# Nanobody mutants against a Rhodoferax DUF1653 domain-containing protein

Target, the DUF1653 domain-containing protein from Rhodoferax: MPPIPLNPDQCKPGVQLRHYKGGLYTVVGTCLIEATLELGVLYKPLQGDKQDTVWMRPLADMQEMVSTENGTVPRFVVIAEAE

Starting nanobody (VHH), numbered sequentially along the chain: QVQLQESGGGTVQPGGSLKLSCSAAPEVDLSKYNTGWFRQAPGQEREFVAGIITLIGVLYYADSVKGRFTISRDNAMNAVYLQMNSVKAEDTAVYYCAAVSPSGGLRIPGDIDYWGQGTQVTVSS

Nothing was measured in the lab, and every structure and outcome below is a computed prediction.

## Mutant 1: G104R/G105N

The binder's Gly104 and Gly105, in CDR3, only grazed target Leu37 and Glu38, with Gly105 also brushing Thr36. The predicted call on G104R/G105N was far worse. No reliable binding pose emerged, and the starting design remained the parent sequence. The loop may have needed glycine's flexibility or small size, though the two mutations were not separated.

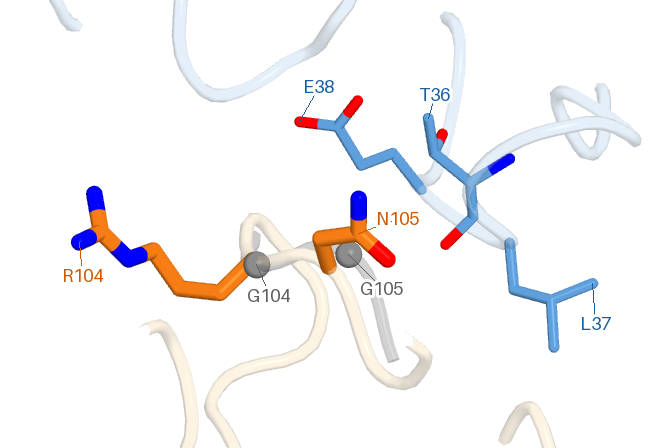
G104R and G105N near target Thr36, Leu37 and Glu38, with old side chains in gray, new ones in orange and target residues in blue. Here and below, any dashes link polar atoms that lie close in one sampled model; the text follows the consensus of the predictions, so the two can differ.

## Mutant 2: Y33R/I56Y/G105K

On the binder, Tyr33 in CDR1 had no lasting target contact, Ile56 in CDR2 packed against target Leu32, and Gly105 skimmed target residues 36 to 38. Y33R/I56Y/G105K merited a look because it improved predicted binding, and it became the parent sequence.

Tyr56 hydrogen-bonded to target Thr30 and to the backbone of Thr30 and Cys31, packing against both as well as Leu32 and Leu39. Lys105 lay against target Thr36 and Glu38, while Arg33 made no steady contact. Binder Leu55, Ser103 and Ile108 lost contacts with target Pro8, Gln63 and Glu38, respectively. Tyrosine's reach and hydroxyl plausibly suited the exposed strand, and lysine's charge the acidic Glu38, but no single mutation could be credited.

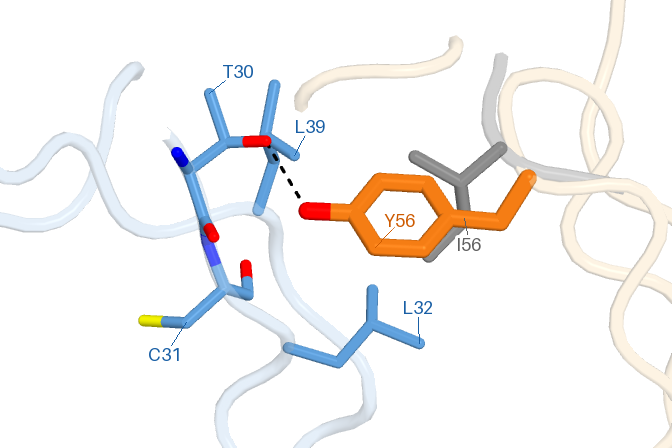
I56Y beside target Thr30, Cys31, Leu32 and Leu39.

## Mutant 3: K105S

The binder's Lys105 had rested on target Thr36 and Glu38. Predicted binding of the K105S mutant was far weaker than that of the parent sequence, which was kept. The model could not place it with confidence. Since glycine had been tolerated here, lost lysine contacts were probably only part of the reason. Serine may have offered neither lysine's reach and charge nor glycine's backbone freedom.

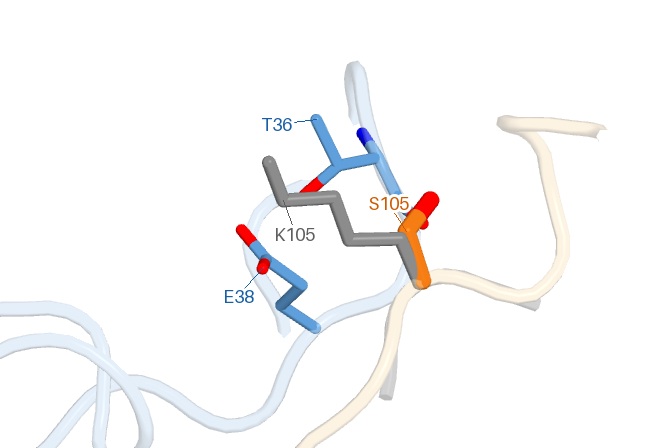
K105S beside target Thr36 and Glu38.

## Mutant 4: K105Q/L106E

Next to Lys105 and its contacts with target Thr36 and Glu38, binder Leu106 made a backbone-to-backbone hydrogen bond with Thr36 and packed on Leu37. Modelling placed K105Q/L106E far below the parent sequence, and it was dropped. There was no dependable pose. Removing a positive charge and adding a negative one near target Glu34 and Glu38 may have been unfavorable, as may losing a hydrophobic partner for Leu37.

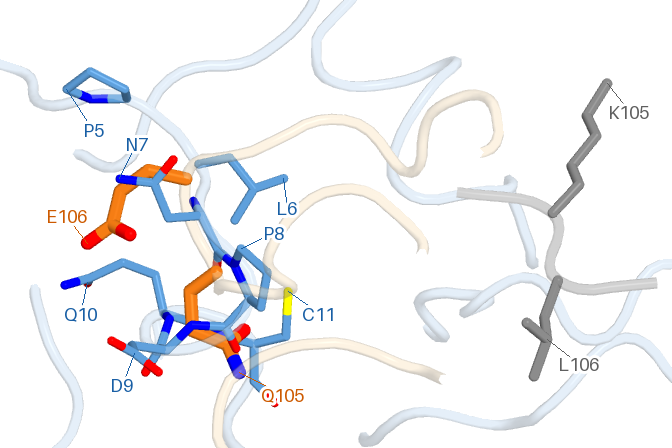
L106E and K105Q laid onto the parent's pose, with target residues Pro5 through Cys11 drawn.

## Mutant 5: Y60R/L106M/R107V

Binder Tyr60 in CDR2 hydrogen-bonded to target Glu34 and packed on Glu34 and Leu37. Binder Leu106 and Arg107 both paired with the backbone of target Thr36 and touched Leu37, and Arg107 also packed on Thr36 and bonded to the Glu34 backbone. One would expect Y60R/L106M/R107V to bind more weakly than the parent sequence, so it was not carried forward.

Met106 preserved leucine's contacts, but Arg60 kept only target Leu37, and Val107 packed on Thr36 and Leu37 without arginine's hydrogen bonds. Binder Pro102 gained a backbone bond with target Leu39, while Phe48, Tyr56 and Ile108 each lost packing. A looser hold on the target's Glu34 to Thr36 loop was a likely cause.

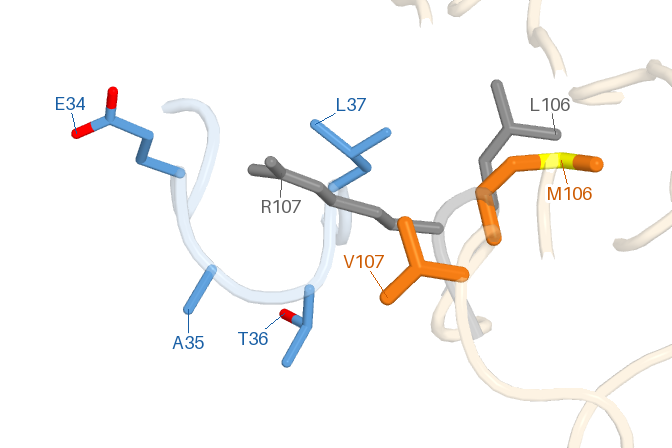
R107V and L106M beside target Glu34, Ala35, Thr36 and Leu37.

## Mutant 6: I53V/Y56N/R107S

Binder Ile53 in CDR2 packed on target Leu32 and Leu37, Tyr56 covered Thr30 to Leu32 and Leu39, and Arg107 held the Glu34 to Thr36 loop. The I53V/Y56N/R107S mutant showed greatly reduced predicted binding and was discarded. No convincing complex formed. Each replacement was smaller than the original, so several parts of the interface may have loosened together.

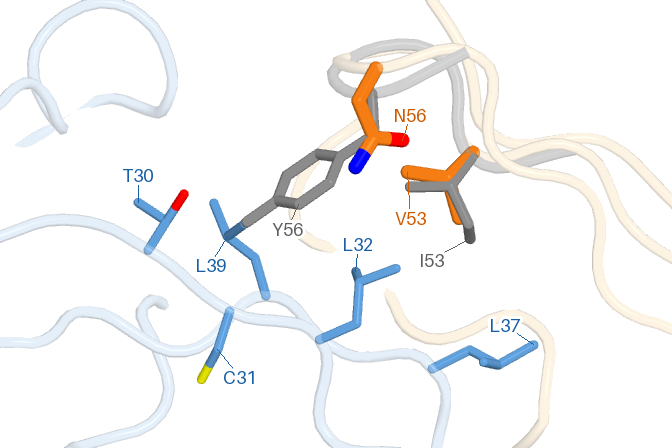
Y56N and I53V laid onto the parent's pose, near target Thr30, Cys31, Leu32, Leu37 and Leu39.

## Mutant 7: I53Y

The binder's Ile53 sat against the hydrophobic pair of target Leu32 and Leu37. For I53Y, the computed call was far worse, leaving the parent sequence in place. The mutant had no trustworthy pose. A bulky ring with a polar tip probably did not fit the space that the compact isoleucine had occupied.

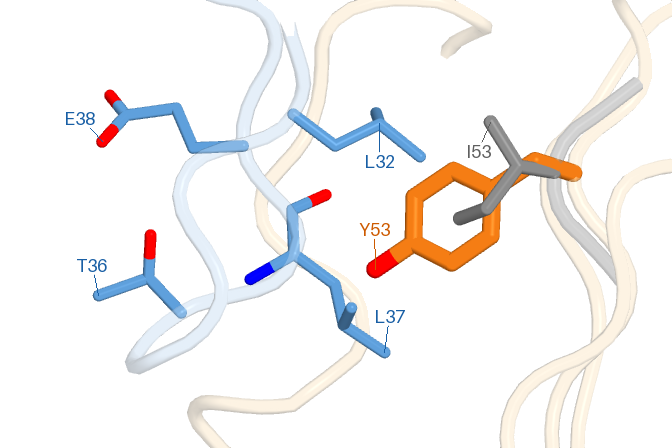
I53Y laid onto the parent's pose, near target Leu32, Thr36, Leu37 and Glu38.

## Mutant 8: Y56I/K105S

Binder Tyr56 bonded to target Thr30 and Cys31 and packed on Leu32 and Leu39, while Lys105 touched Thr36 and Glu38. Y56I/K105S was of interest because it severely impaired predicted binding, and it was set aside. The model found no assured placement. K105S alone had done the same, so little could be inferred about the return to isoleucine.

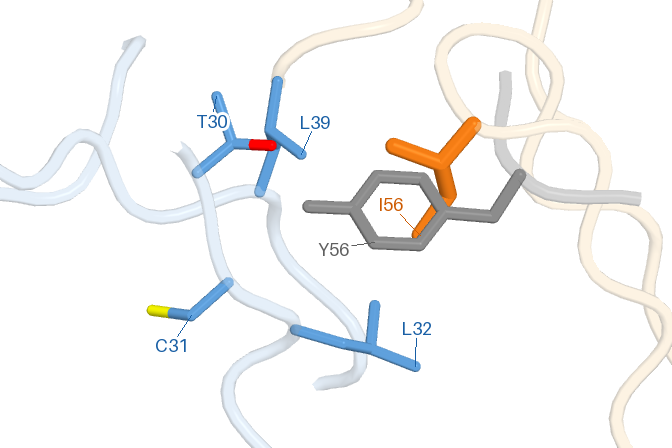
Y56I beside target Thr30, Cys31, Leu32 and Leu39.

## Mutant 9: K105N/L106R/R107S

These consecutive CDR3 residues of the binder lined target Glu34 to Glu38, with Leu106 and Arg107 pairing with the Thr36 backbone. Computed binding of K105N/L106R/R107S was far weaker than that of the parent sequence, which stood. No pose was credible. Backbone bonds need no particular side chain, but the original side chains may have held the loop in the shape that allowed them.

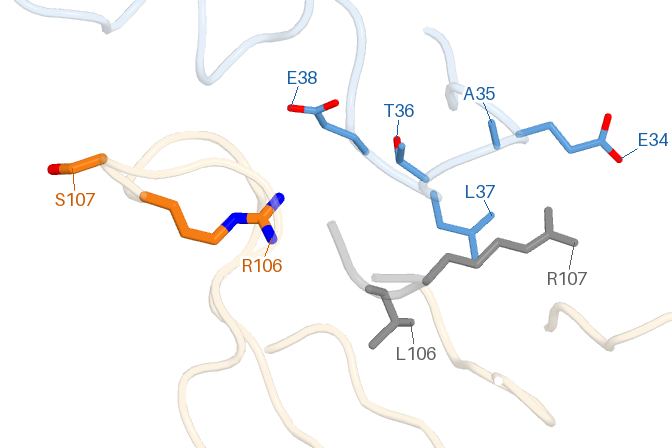
R107S and L106R laid onto the parent's pose, along target Glu34 through Glu38.

## Mutant 10: L59T/P102L

The binder's Leu59 in CDR2 made no persistent target contact, and its Pro102 in CDR3 packed on target Pro8. The prediction put L59T/P102L above the parent sequence, and both mutations were carried forward.

Leu102 still packed on target Pro8, and Thr59 stayed clear of the target. Binder Ser103 regained its hydrogen bond to target Gln63, Tyr60 traded Glu34 for packing on Leu32, and Leu106 lost its packing on Leu37. Replacing the rigid proline may have let neighboring Ser103 settle, although a contribution from L59T could not be excluded.

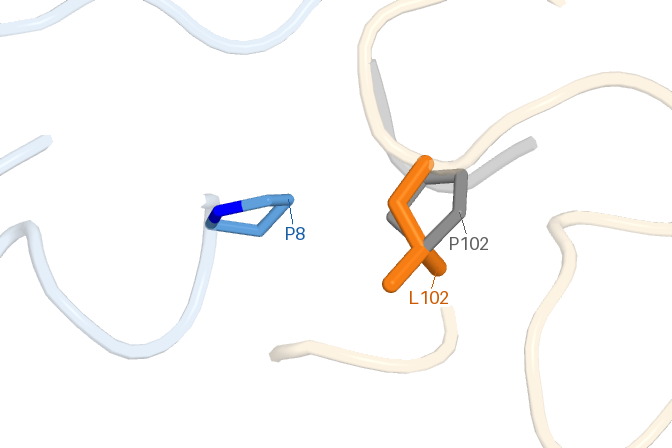
P102L beside target Pro8.

## Mutant 11: K32R/Y56I/K105G

Binder Lys32 in CDR1 had no steady partner, Tyr56 spanned target Thr30 to Leu32 and Leu39, and Lys105 lay on Thr36 and Glu38. Compared with the parent sequence, K32R/Y56I/K105G was expected to bind more weakly, and it was not kept.

Arg32 found no partner either, Ile56 touched only target Leu39, and Gly105 made just glancing contact. Binder Leu55 picked up target Pro8, Leu106 packed on Leu37, and Arg107 bonded to the Glu34 backbone. These gains apparently did not offset giving up the tyrosine and lysine together.

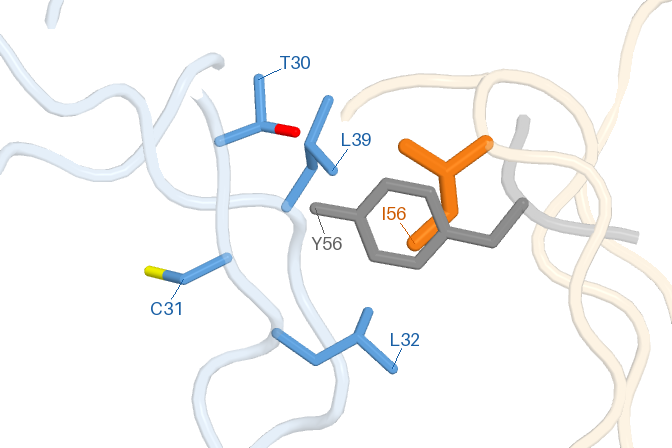
Y56I with target Thr30, Cys31, Leu32 and Leu39.

## Mutant 12: K32R/Y56I/I108G

Binder Lys32 again began without a target contact and Tyr56 with its hold on the Thr30 to Leu32 strand, while Ile108 in CDR3 packed on target Thr36. The K32R/Y56I/I108G mutant showed essentially unchanged predicted binding, so the parent sequence was retained.

This time Arg32 formed a salt bridge with target Asp9. Ile56 packed only on target Leu39, and Gly108 lost touch with the target. Binder Leu55 gained target Pro8, and Tyr60 recovered its bond and packing with Glu34. The new contacts may have balanced the losses. Comparison with mutant 11 suggested that Lys105 mattered more than Ile108.

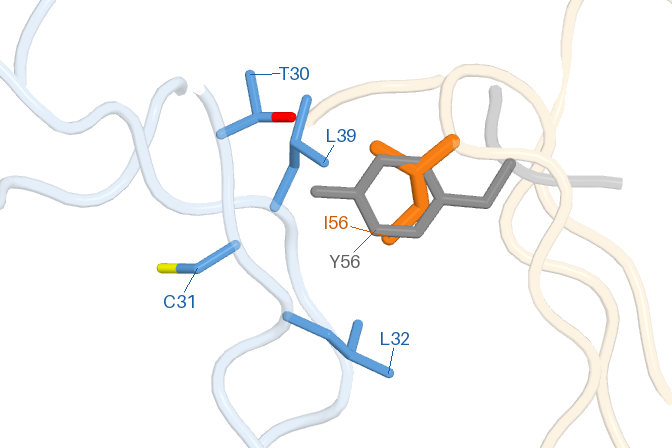
Y56I near target Thr30, Cys31, Leu32 and Leu39.

## Mutant 13: Y56S/R107V

Binder Tyr56 bonded to target Thr30 and Cys31, and Arg107 paired with the Thr36 backbone while packing on Thr36 and Leu37. The predicted call on Y56S/R107V was far worse, and the parent sequence stayed. No reliable complex was obtained. Val107 had allowed a pose in mutant 5, where Tyr56 was present, so weakening the CDR2 and CDR3 contacts at once may have been too much.

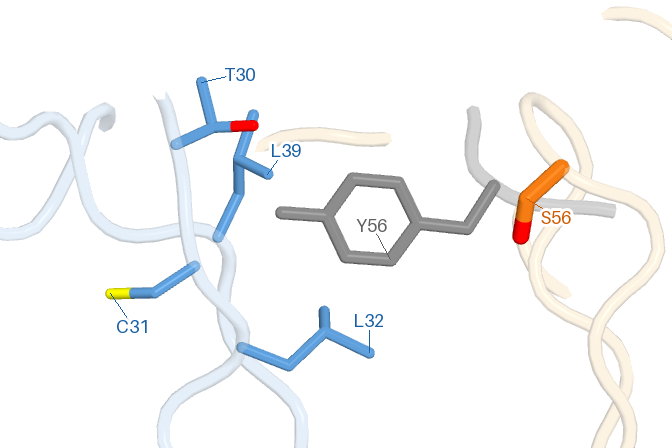
Y56S laid onto the parent's pose, near target Thr30, Cys31, Leu32 and Leu39.

## Mutant 14: Y56H/Y60G

Both binder tyrosines packed on target Leu32, with Tyr56 also reaching Thr30, Cys31 and Leu39, and Tyr60 reaching Leu37. Y56H/Y60G was informative in that it impaired predicted binding, and it was rejected.

His56 kept a hydrogen bond to target Thr30 and packing on Leu32 but lost the backbone bonds, and Gly60 had no lasting contact. Binder Leu55 shifted from target Leu39 to Pro8, and Arg107 bonded to the Glu34 backbone. Thinner coverage of the target's leucines probably contributed to the decline.

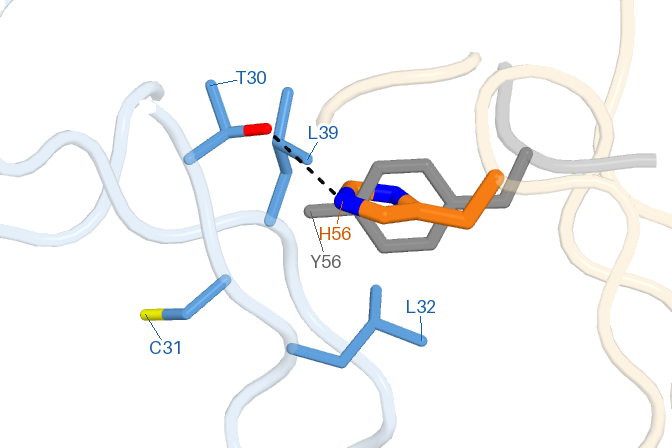
Y56H beside target Thr30, Cys31, Leu32 and Leu39.

## Mutant 15: L55V

The binder's Leu55 in CDR2 packed on target Leu39. Predicted binding of L55V was on par with that of the parent sequence, and the mutation was not adopted. Val55 merely brushed target Pro8, and binder Tyr56 lost its packing and backbone bond with target Thr30. These contacts seemed to contribute little.

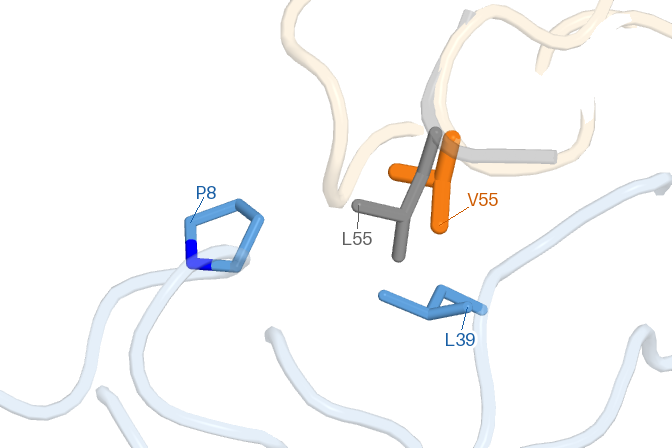
L55V near target Pro8 and Leu39.

## Mutant 16: K105S/R107I

Binder Lys105 touched target Thr36 and Glu38, and Arg107 paired with the Thr36 backbone and packed on Thr36 and Leu37. Modelling ranked K105S/R107I far below the parent sequence, so neither mutation was kept. The pose was again uncertain. This matched the earlier Ser105 mutants and left the effect of Ile107 unresolved.

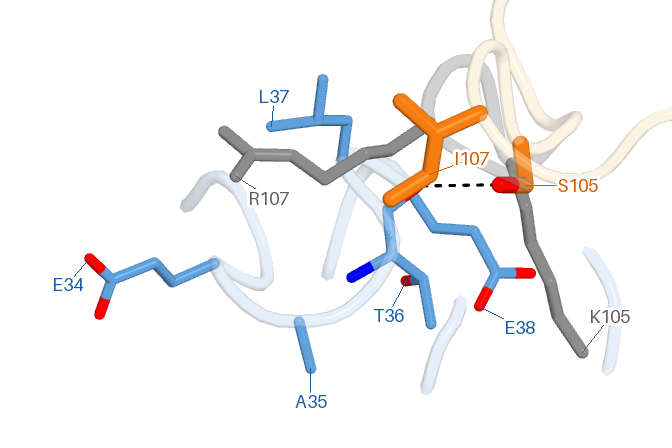
R107I and K105S along target Glu34 through Glu38.

## Mutant 17: V58S

The binder's Val58 in CDR2 made only slight contact with target Leu32. One would expect V58S to bind more tightly than the parent sequence, and it was carried forward.

Ser58 had no steady target contact. Binder Leu106 regained packing on target Leu37 and Arg107 its bond to the Glu34 backbone, while Tyr56 lost its packing on Thr30 and Leu39 and its bond to the Thr30 backbone. The benefit may have been indirect, and the contacts did not clearly explain it.

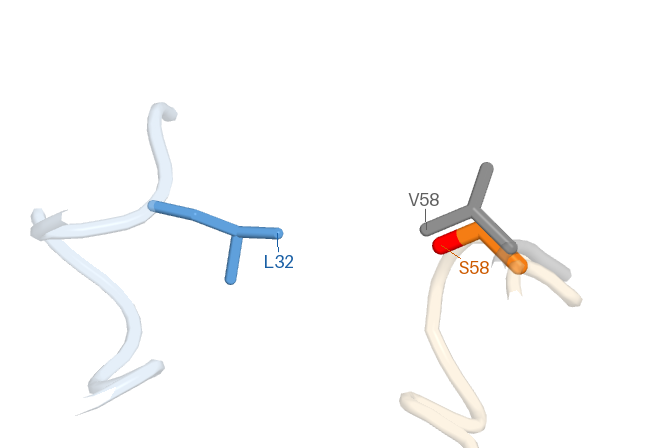
V58S near target Leu32.

## The best design and what the predictions favor

Mutant 17 was the best overall, carrying Y33R/I56Y/V58S/L59T/P102L/G105K. Its predicted binding was far better than that of the start, although the modelled interface was only moderately confident.

Final sequence: QVQLQESGGGTVQPGGSLKLSCSAAPEVDLSKRNTGWFRQAPGQEREFVAGIITLYGSTYYADSVKGRFTISRDNAMNAVYLQMNSVKAEDTAVYYCAAVSLSGKLRIPGDIDYWGQGTQVTVSS

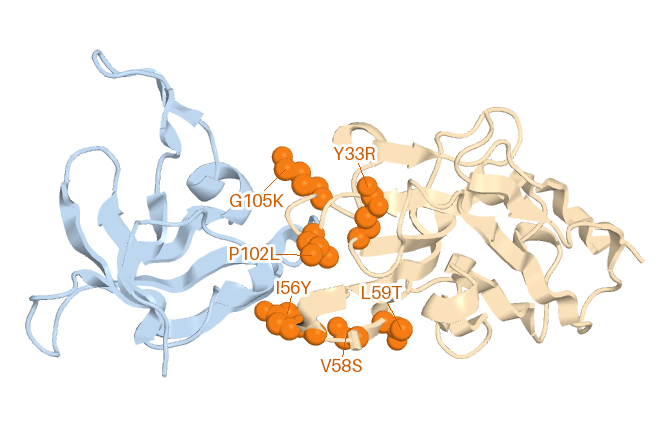
The whole final complex, with the target in pale blue, the binder in pale orange and side chains that differ from the start as orange spheres.

The predictions favored hydrophobic cover for target Leu32 and Leu37, supplied by the binder's framework Phe48, a compact aliphatic Ile53, an aromatic Tyr60 and Leu106. Tyrosine at binder position 56 added hydrogen bonds to target Thr30 and Cys31, though isoleucine was tolerated alongside other mutations.

In CDR3, they favored backbone pairing of Leu106 and Arg107 with target Thr36, arginine's reach to the Glu34 backbone, and a long, positive Lys105 near Glu38. Binder Leu102 against target Pro8 and a small, polar Ser103 bonding to Gln63 completed the site. Serine was preferred to valine at binder position 58, while positions 55 and 108 appeared more forgiving.

The clearest things to avoid were tyrosine at binder position 53 and serine at 105, each strongly disfavored on its own. On weaker evidence from combined mutations, the predictions also disfavored replacing Gly104, Tyr60 or Arg107, or placing asparagine or glutamine at 105, a charge at 106, or a short polar residue at 56.